Designing a minibinder against a Veillonella YadA domain

A valine on an exposed strand sits at the heart of this site on the YadA C-terminal domain-containing protein from Veillonella. The starting design, a 77-residue minibinder, pairs its own strand with that one and lays a helix over the valine. All structures and outcomes here are computed, with no experiment to confirm them.

Target: SNTAMAITNLQRESQRIGAQSAAMAALKPIQYDPLEPTQIMAGVGNYRGETAGALGIAHYTNENTMFHIGATIGNENNMVNAGVTHKFGSSAEKGAIPDRYKAGPISSIYVMQTEMSQLKKENTEQKEVIAAQQHRLSTMETENAQQKQQLDAQQKSIDELKAAVAALLARG

Starting binder: MNVQVQIFNADGEPLTLRELRKTYAVLAMIRRFLRRLLREAKGLTERDRRAIRRGIARATANMEETARQIAEKEAAQ

In silico complex, binder last:
């Protein structure tokens, strides 16, 4: 009958709407990467015999804030959505973190890599200074040994003179 | 840029043959979109292009798995 066909058509349309909603729910951004803040998302949704697809874009302005838009595809009456996710919170542990690391744990990796590179450079420079100081110490040790030889030779000459003078005085 | 392709089954039941066939068709539409994006979009870096190619590969892999499941259900009749 006309009524039975209308009910069946409404049930089918309801199932298509459910599948579209499932497809939109499949558009899930993944973890923030400061080097790749924009993501394309694609999804497929299945619901009670109906299937739909969706496409979306997500963009992080920072580790704590993400905007997204999405739309279903391949239907006469497609859905669209948009949203924002913002992460916030405070704790004593967060307050103790240096300001340069407070942008978040992922953003901090980039800062730490920069700091590590600088530390490696400074370590290399310090090794060069140490090598130069070791060379100077070796030179000073050689000079001290030469001075000691000269002092020992002078003392020997002094002792010989003292002995000679003592011998002369005993004679006369 | 990152490109993700995900499938969500809202009712938790195994996919029927009808749903599998439709899933294959939708994945093909997604792959066509990504191929067109790679070909026609302006301002893409090489990193962006590699991400889109990986998305195409993911869509292709999902289509192959879906086709395998279709074949299994048809053979089990």
């Amino acid at each position: 009958s006309n009524t039975a066909m209308a009910i069946t058509n409404l049930q089918r349309e309801s199932q298509r709407i459910g599948a579209q909603s499932a497809a939109m729910a499949a558009l899930k951004p993944i973890q923030y990467d400061p080097l790749e803040p924009t993501q394309i998302m694609a999804g497929v949704g299945n619901y009670r015999g109906e299937t739909a697809g969706a496409l979306g874009i997500a963009h992080y302005t920072n580790e704590n804030t993400m905007f997204h838009i999405g739309a279903t595809i391949g239907n006469e009456n497609n859905m669209v959505n948009a949203g924002v996710t913002h992460k916030f919170g405070s704790s004593a542990e967060k307050g103790a973190i240096p300001d340069r690391y407070k942008a978040g744990p992922i953003s901090s990796i980039y800062v730490m890599q920069t700091e590590m590179s600088q530390l490696k450079k400074e370590n290399t420079e310090q090794k060069e200074v140490i090598a130069a100081q070791q060379h100077r110490l070796s030179t000073m040790e050689t000079e001290n040994a030469q001075q000691k030889q000269q002092l020992d030779a002078q003392q020997k000459s002094i002792d010989e003179l003292k002995a000679a003078v003592a011998a002369l005085l005993a004679r006369g | 840029m990152n490109v993700q392709v995900q499938i969500f089954n809202a009712d938790g039941e195994p996919l029927t043959l009808r749903e599998l066939r439709k899933t294959y068709a939708v994945l093909a539409m997604i792959r066509r979109f990504l191929r067109r994006l790679l070909r026609e979009a302006k301002g893409l870096t090489e990193r962006d292009r590699r991400a889109i190619r990986r998305g195409i590969a993911r869509a292709t892999a999902n289509m192959e798995e879906t086709a395998r499941q279709i074949a299994e259900k048809e053979a089990a009749q």

Each mutant is compared with the parent, meaning the best design so far. Substitutions are always in the binder.

The first mutant combines F8->I and T23->E. F8, on the strand, rests against target A22, A25 and A26, while T23, on the first helix, touches target V44 (that central valine) and hydrogen-bonds to N46. This form is predicted to grip less tightly. No reliable pose emerges. Burying a charge against V44 could be costly, but either substitution may be responsible.

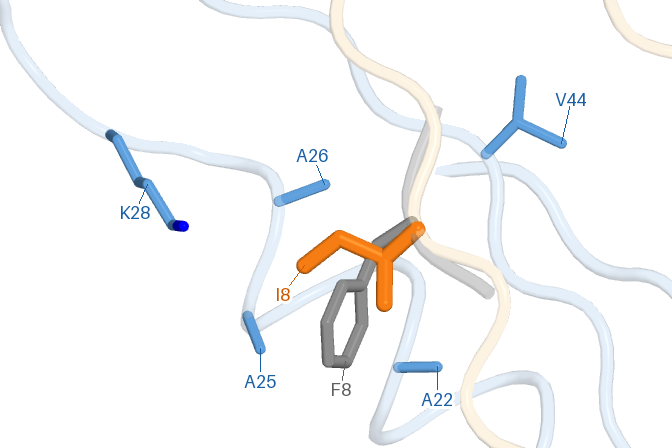
F8->I near target A22, A25 and A26, with the old side chain gray, the new one orange and target residues blue. In every panel, a dashed line is a polar contact in that particular model; the discussion ignores those that don't recur across predictions.

F8->N alone replaces the same ring on those alanines. Relative to the parent, predicted binding is about unchanged. Asparagine keeps the strand pairing, touches target A22 and A26, and hydrogen-bonds to A22's backbone, perhaps making up for the lost ring. It is not kept.

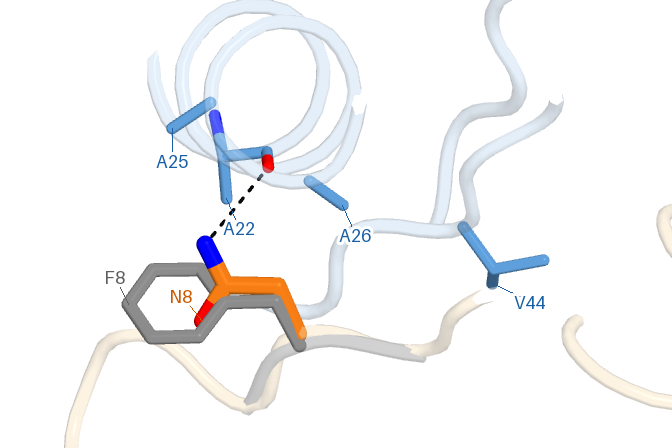
F8->N beside target A22, A25 and A26.

M1->L changes the N-terminal residue, which lies against target I40. The model reports essentially unaltered binding. Leucine makes the same hydrophobic contact, and the parent stays.

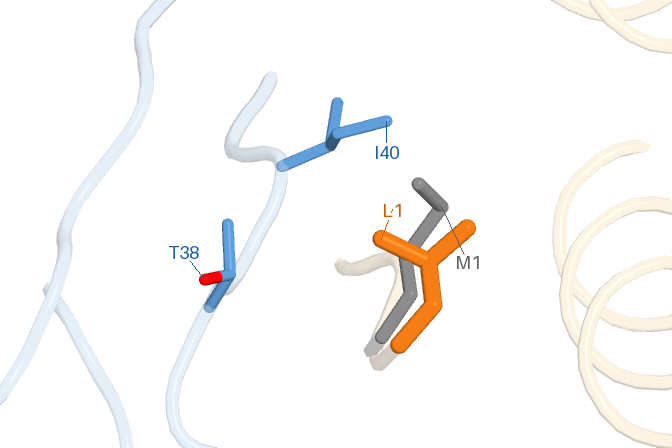
M1->L beside target T38 and I40.

E19->D shortens a first-helix side chain that touches target G49 and hydrogen-bonds to its backbone. The model says this weakens the interface. The binder has no dependable placement, possibly because aspartate is too short to meet that turn in the same way.

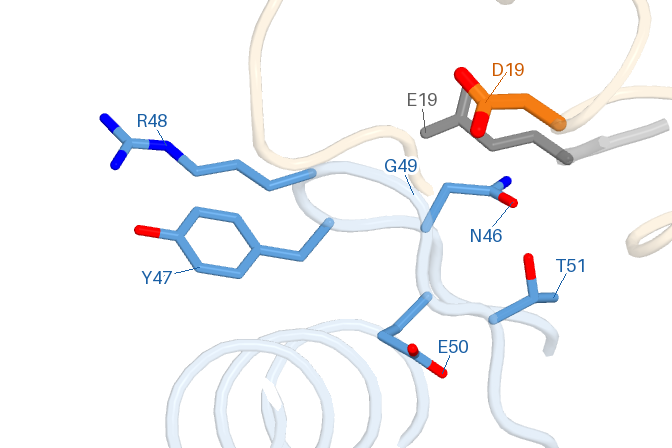
E19->D near target R48, G49 and E50.

Next come D11->E and L27->P. Loop residue D11 hydrogen-bonds to the backbone of target R48, and helix residue L27 leans on target V44. Binding drops, per the model, and the pose is uncertain. Proline disrupts helices and is the natural suspect, though neither substitution is tested alone.

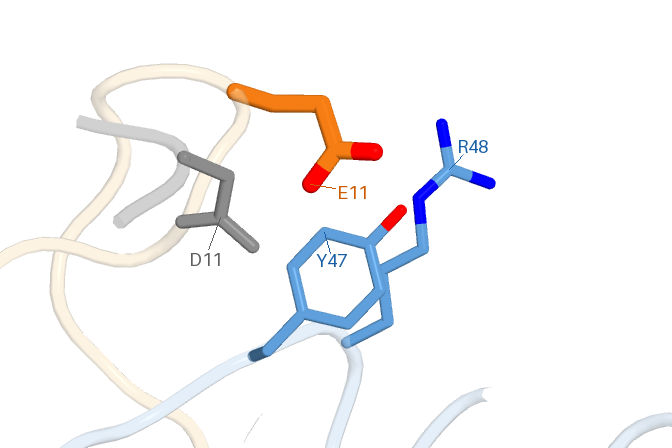
D11->E near target Y47 and R48, overlaid on the parent's pose.

M1->L returns alongside E19->Q, changing the contacts with target I40 and G49. Adding this pair should make binding tighter, and it becomes the parent. L1 now touches target T38 too. Q19 stays against G49 and forms hydrogen bonds to target E50's backbone and T51, although binder K22 loses its salt bridge to E50. Since M1->L alone did little, I suspect glutamine, which keeps glutamate's length without placing a negative charge near E50.

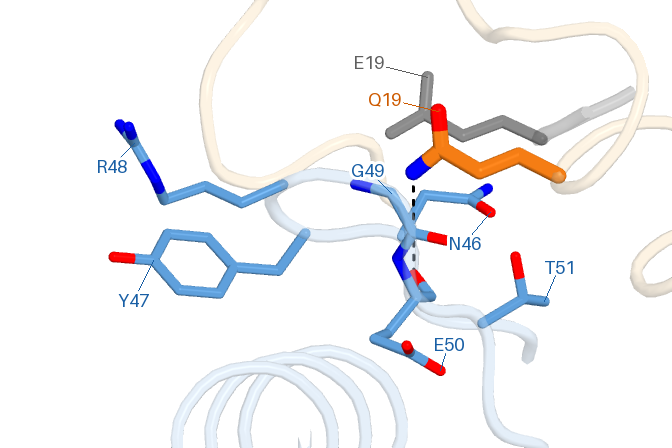
E19->Q beside target G49, E50 and T51.

Q6->H and K22->E alter a strand residue paired with target A42 and V44 and a helix residue touching target T51. This form is predicted to grip far less tightly. No trustworthy pose remains. E22 might repel target E50, but histidine could also be at fault.

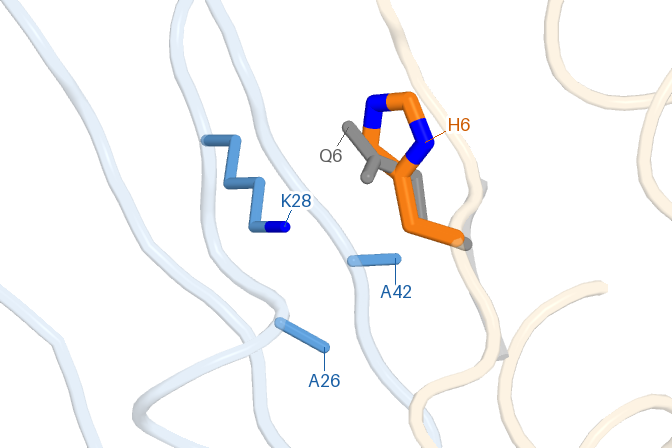
Q6->H near target A26, K28 and A42.

F33->E replaces a first-helix ring that sits on target L55. Against the parent, predicted binding deteriorates. The model cannot place the binder with confidence, plausibly because a carboxylate makes a poor partner for leucine.

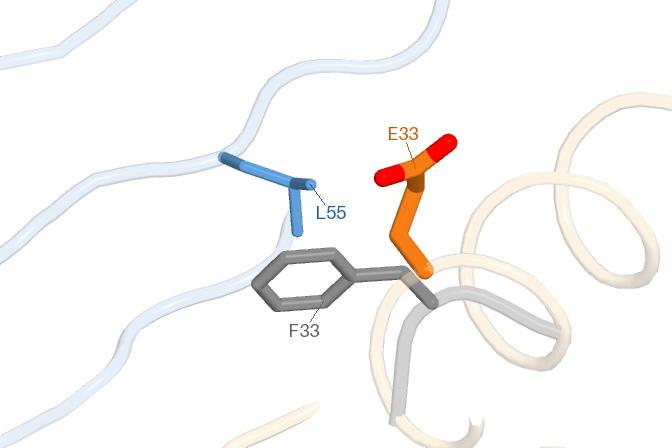
F33->E near target L55.

F8->N is tried on the current parent, where the ring still covers target A22, A25 and A26. The model reports improved binding, so it is carried forward. N8 again hydrogen-bonds to A22's backbone, and binder N9 gains a hydrogen bond to target N46, while contacts with target Y47 and T51 are lost. The same substitution was neutral earlier, so its value seems to depend on the rest of the binder.

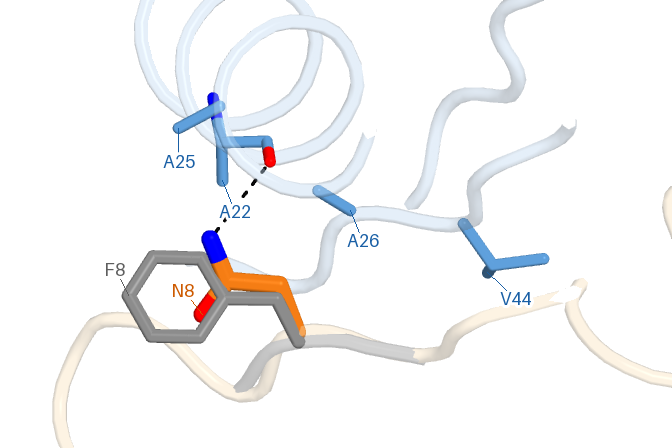
F8->N in the updated parent, beside target A22, A25 and A26.

V26->I enlarges a first-helix residue touching target V44 and A52. The model says this strengthens the interface, and it joins the parent. I26 lies across target T51, A52 and G53, and binder K22 gains a hydrogen bond to target G74's backbone. Alanine and glycine leave room above a sheet, which the extra carbon probably helps fill.

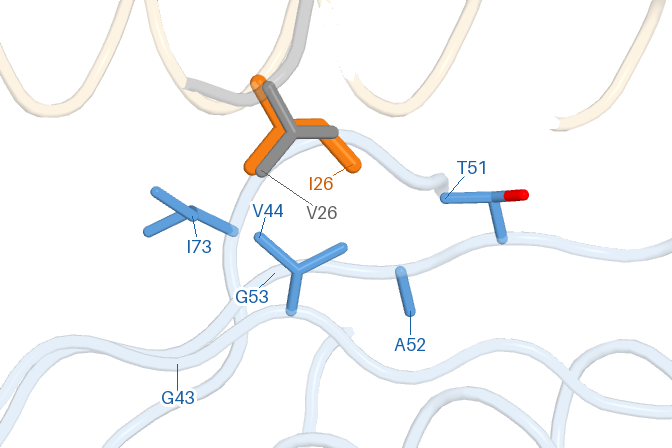
V26->I over target T51, A52 and G53.

I7->V trims a strand residue resting on target V44. Binding falls, per the model. Valine still touches V44, but binder N8 no longer nestles against target A22, and the bond from binder N9 to target N46 disappears. The smaller side chain may seat the strand less well.

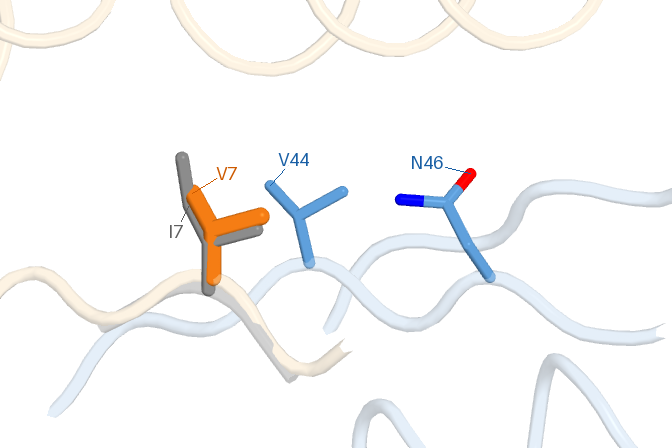
I7->V beside target V44 and N46.

Q19->N shortens the residue that touches target G49 and bonds to E50's backbone. This should make binding weaker. N19 hydrogen-bonds to target T51 and the R48 and E50 backbones, but leaves G49, and binder N9 again loses target N46. As with aspartate, the shorter side chain seems a poorer fit, even with new hydrogen bonds.

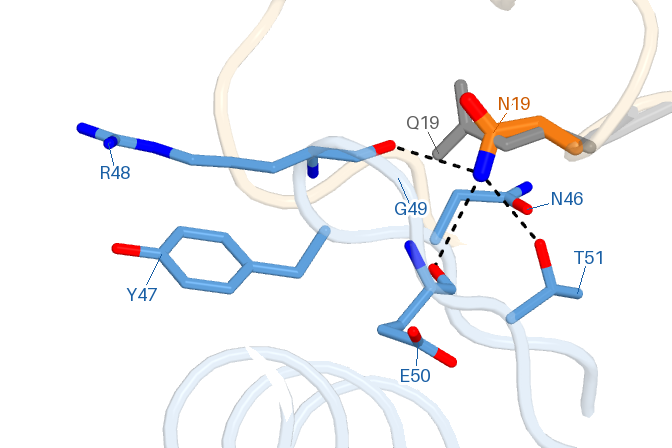
Q19->N among target R48, G49, E50 and T51.

L1->V and L27->Y change the contacts with target T38 and I40 and with V44, respectively. This form is predicted to grip far less tightly. V1 retains only I40. Y27 touches V44, but binder I7 and T23 lose it, and binder D48 approaches the like-charged target E36. Tyrosine may crowd its neighbors away, though the two effects cannot be separated.

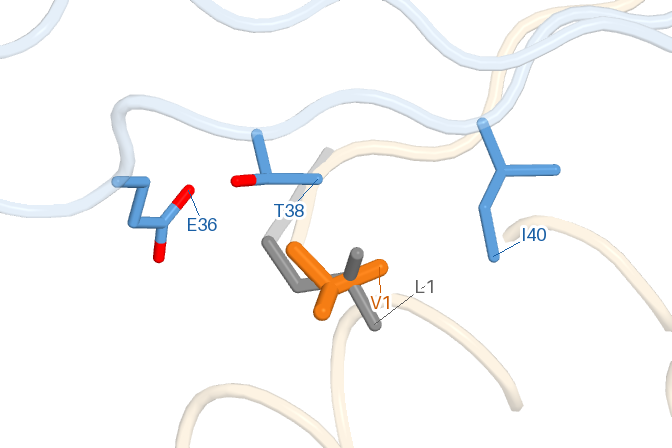
L1->V near target E36, T38 and I40.

K22->A comes with L27->Q. K22 touches target T51 and bonds to G74's backbone, while L27 covers target V44. Relative to the parent, predicted binding deteriorates sharply. Binder A22 keeps T51 but loses the hydrogen bond, Q27 has no lasting target contact, and binder M29 leaves G74. Either substitution could loosen the helix's hold.

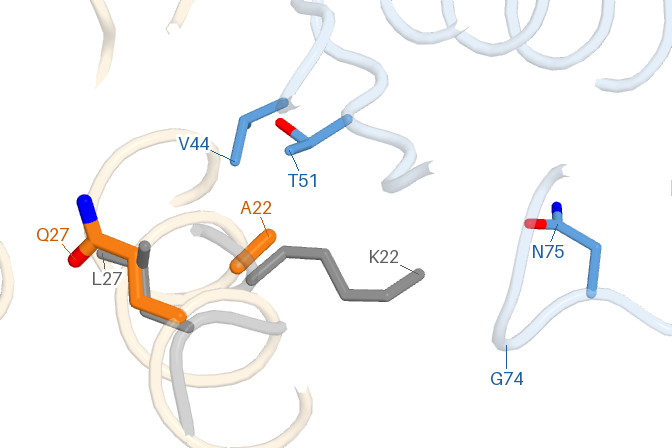
K22->A and L27->Q near target V44, T51 and G74.

N62->M changes a second-helix residue with no consistent target contact. The model reports improved binding, and this becomes the parent. M62 also stays off the target, while binder V5 gains contact with target A42. Methionine favors helices and might steady the fold, but the contacts do not really explain the gain.

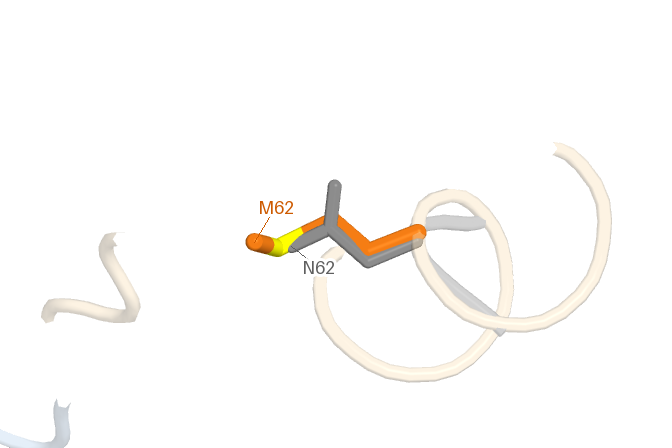
N62->M, with no target residue close enough to draw.

A25->R changes a first-helix position that makes no regular target contact. The model says the interface is left intact. Arginine finds no partner either, presumably explaining the indifference, and is not kept.

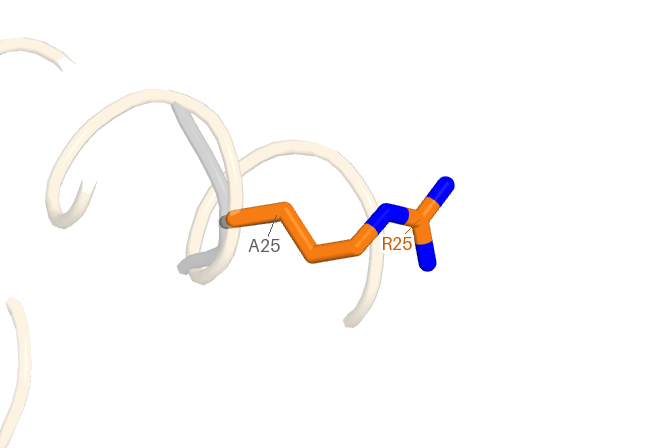
A25->R, with no target residue near enough to show.

I7->Q puts an amide where isoleucine meets target V44. Binding drops steeply, per the model, with no credible pose. Together with I7->V, this suggests the position needs both isoleucine's size and its hydrophobicity.

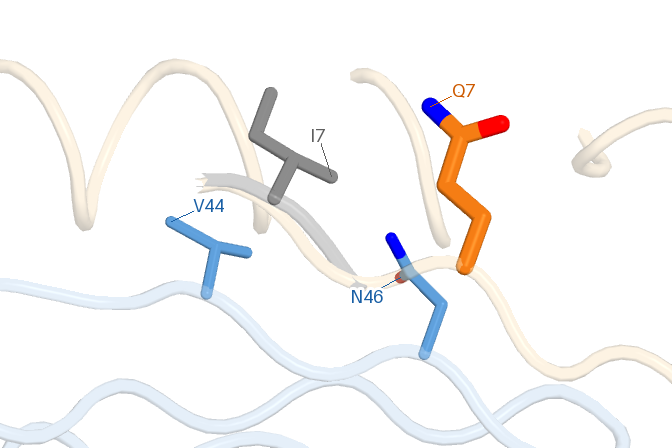
I7->Q near target V44 and N46, overlaid on the parent's pose.

N2->Q and Q6->P both alter the strand, where N2 pairs with target T38 and I40, and Q6 with A42 and V44. Adding them should make binding much weaker. Q2 loses its backbone bond to T38, and P6 its bond to A42. Proline has no backbone NH to donate, a likely cause, although N2->Q may contribute.

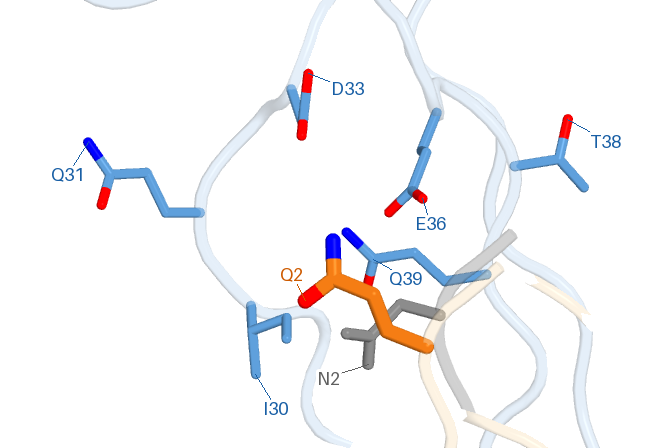
N2->Q near target I30, T38 and Q39.

The best design overall carries M1->L, F8->N, E19->Q, V26->I and N62->M. It has a confidently modelled interface and is predicted to bind far better than the start.

Final binder: LNVQVQINNADGEPLTLRQLRKTYAILAMIRRFLRRLLREAKGLTERDRRAIRRGIARATAMMEETARQIAEKEAAQ

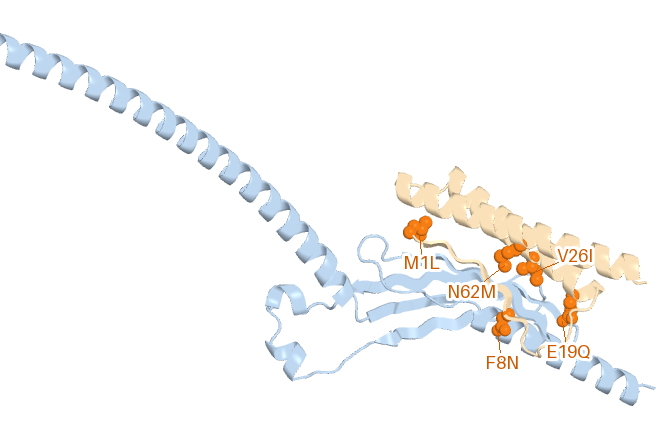
The final complex, with the target pale blue, the binder pale orange and side chains that differ from the start as orange spheres.

The predictions favor a binder whose strand pairs without interruption along target T38 to N46, with hydrophobic side chains covering the adjoining sheet. That means isoleucine at binder position 7 against target V44, isoleucine at 26 over A52 and G53, and phenylalanine at 33 on L55. Leucine at 27 also looks worth keeping, though it was only ever changed alongside another residue.

Around the edges, the predictions favor polar side chains that reach the target's backbone: glutamine at binder position 19 by E50, asparagine at 8 by A22 in the improved background, and probably lysine at 22 by G74. Methionine at 62 appears to help indirectly. They argue against shortening positions 7 or 19, putting polar or charged groups at 7 or 33 and, on less direct evidence, placing proline in the pairing strand or the contacting helix.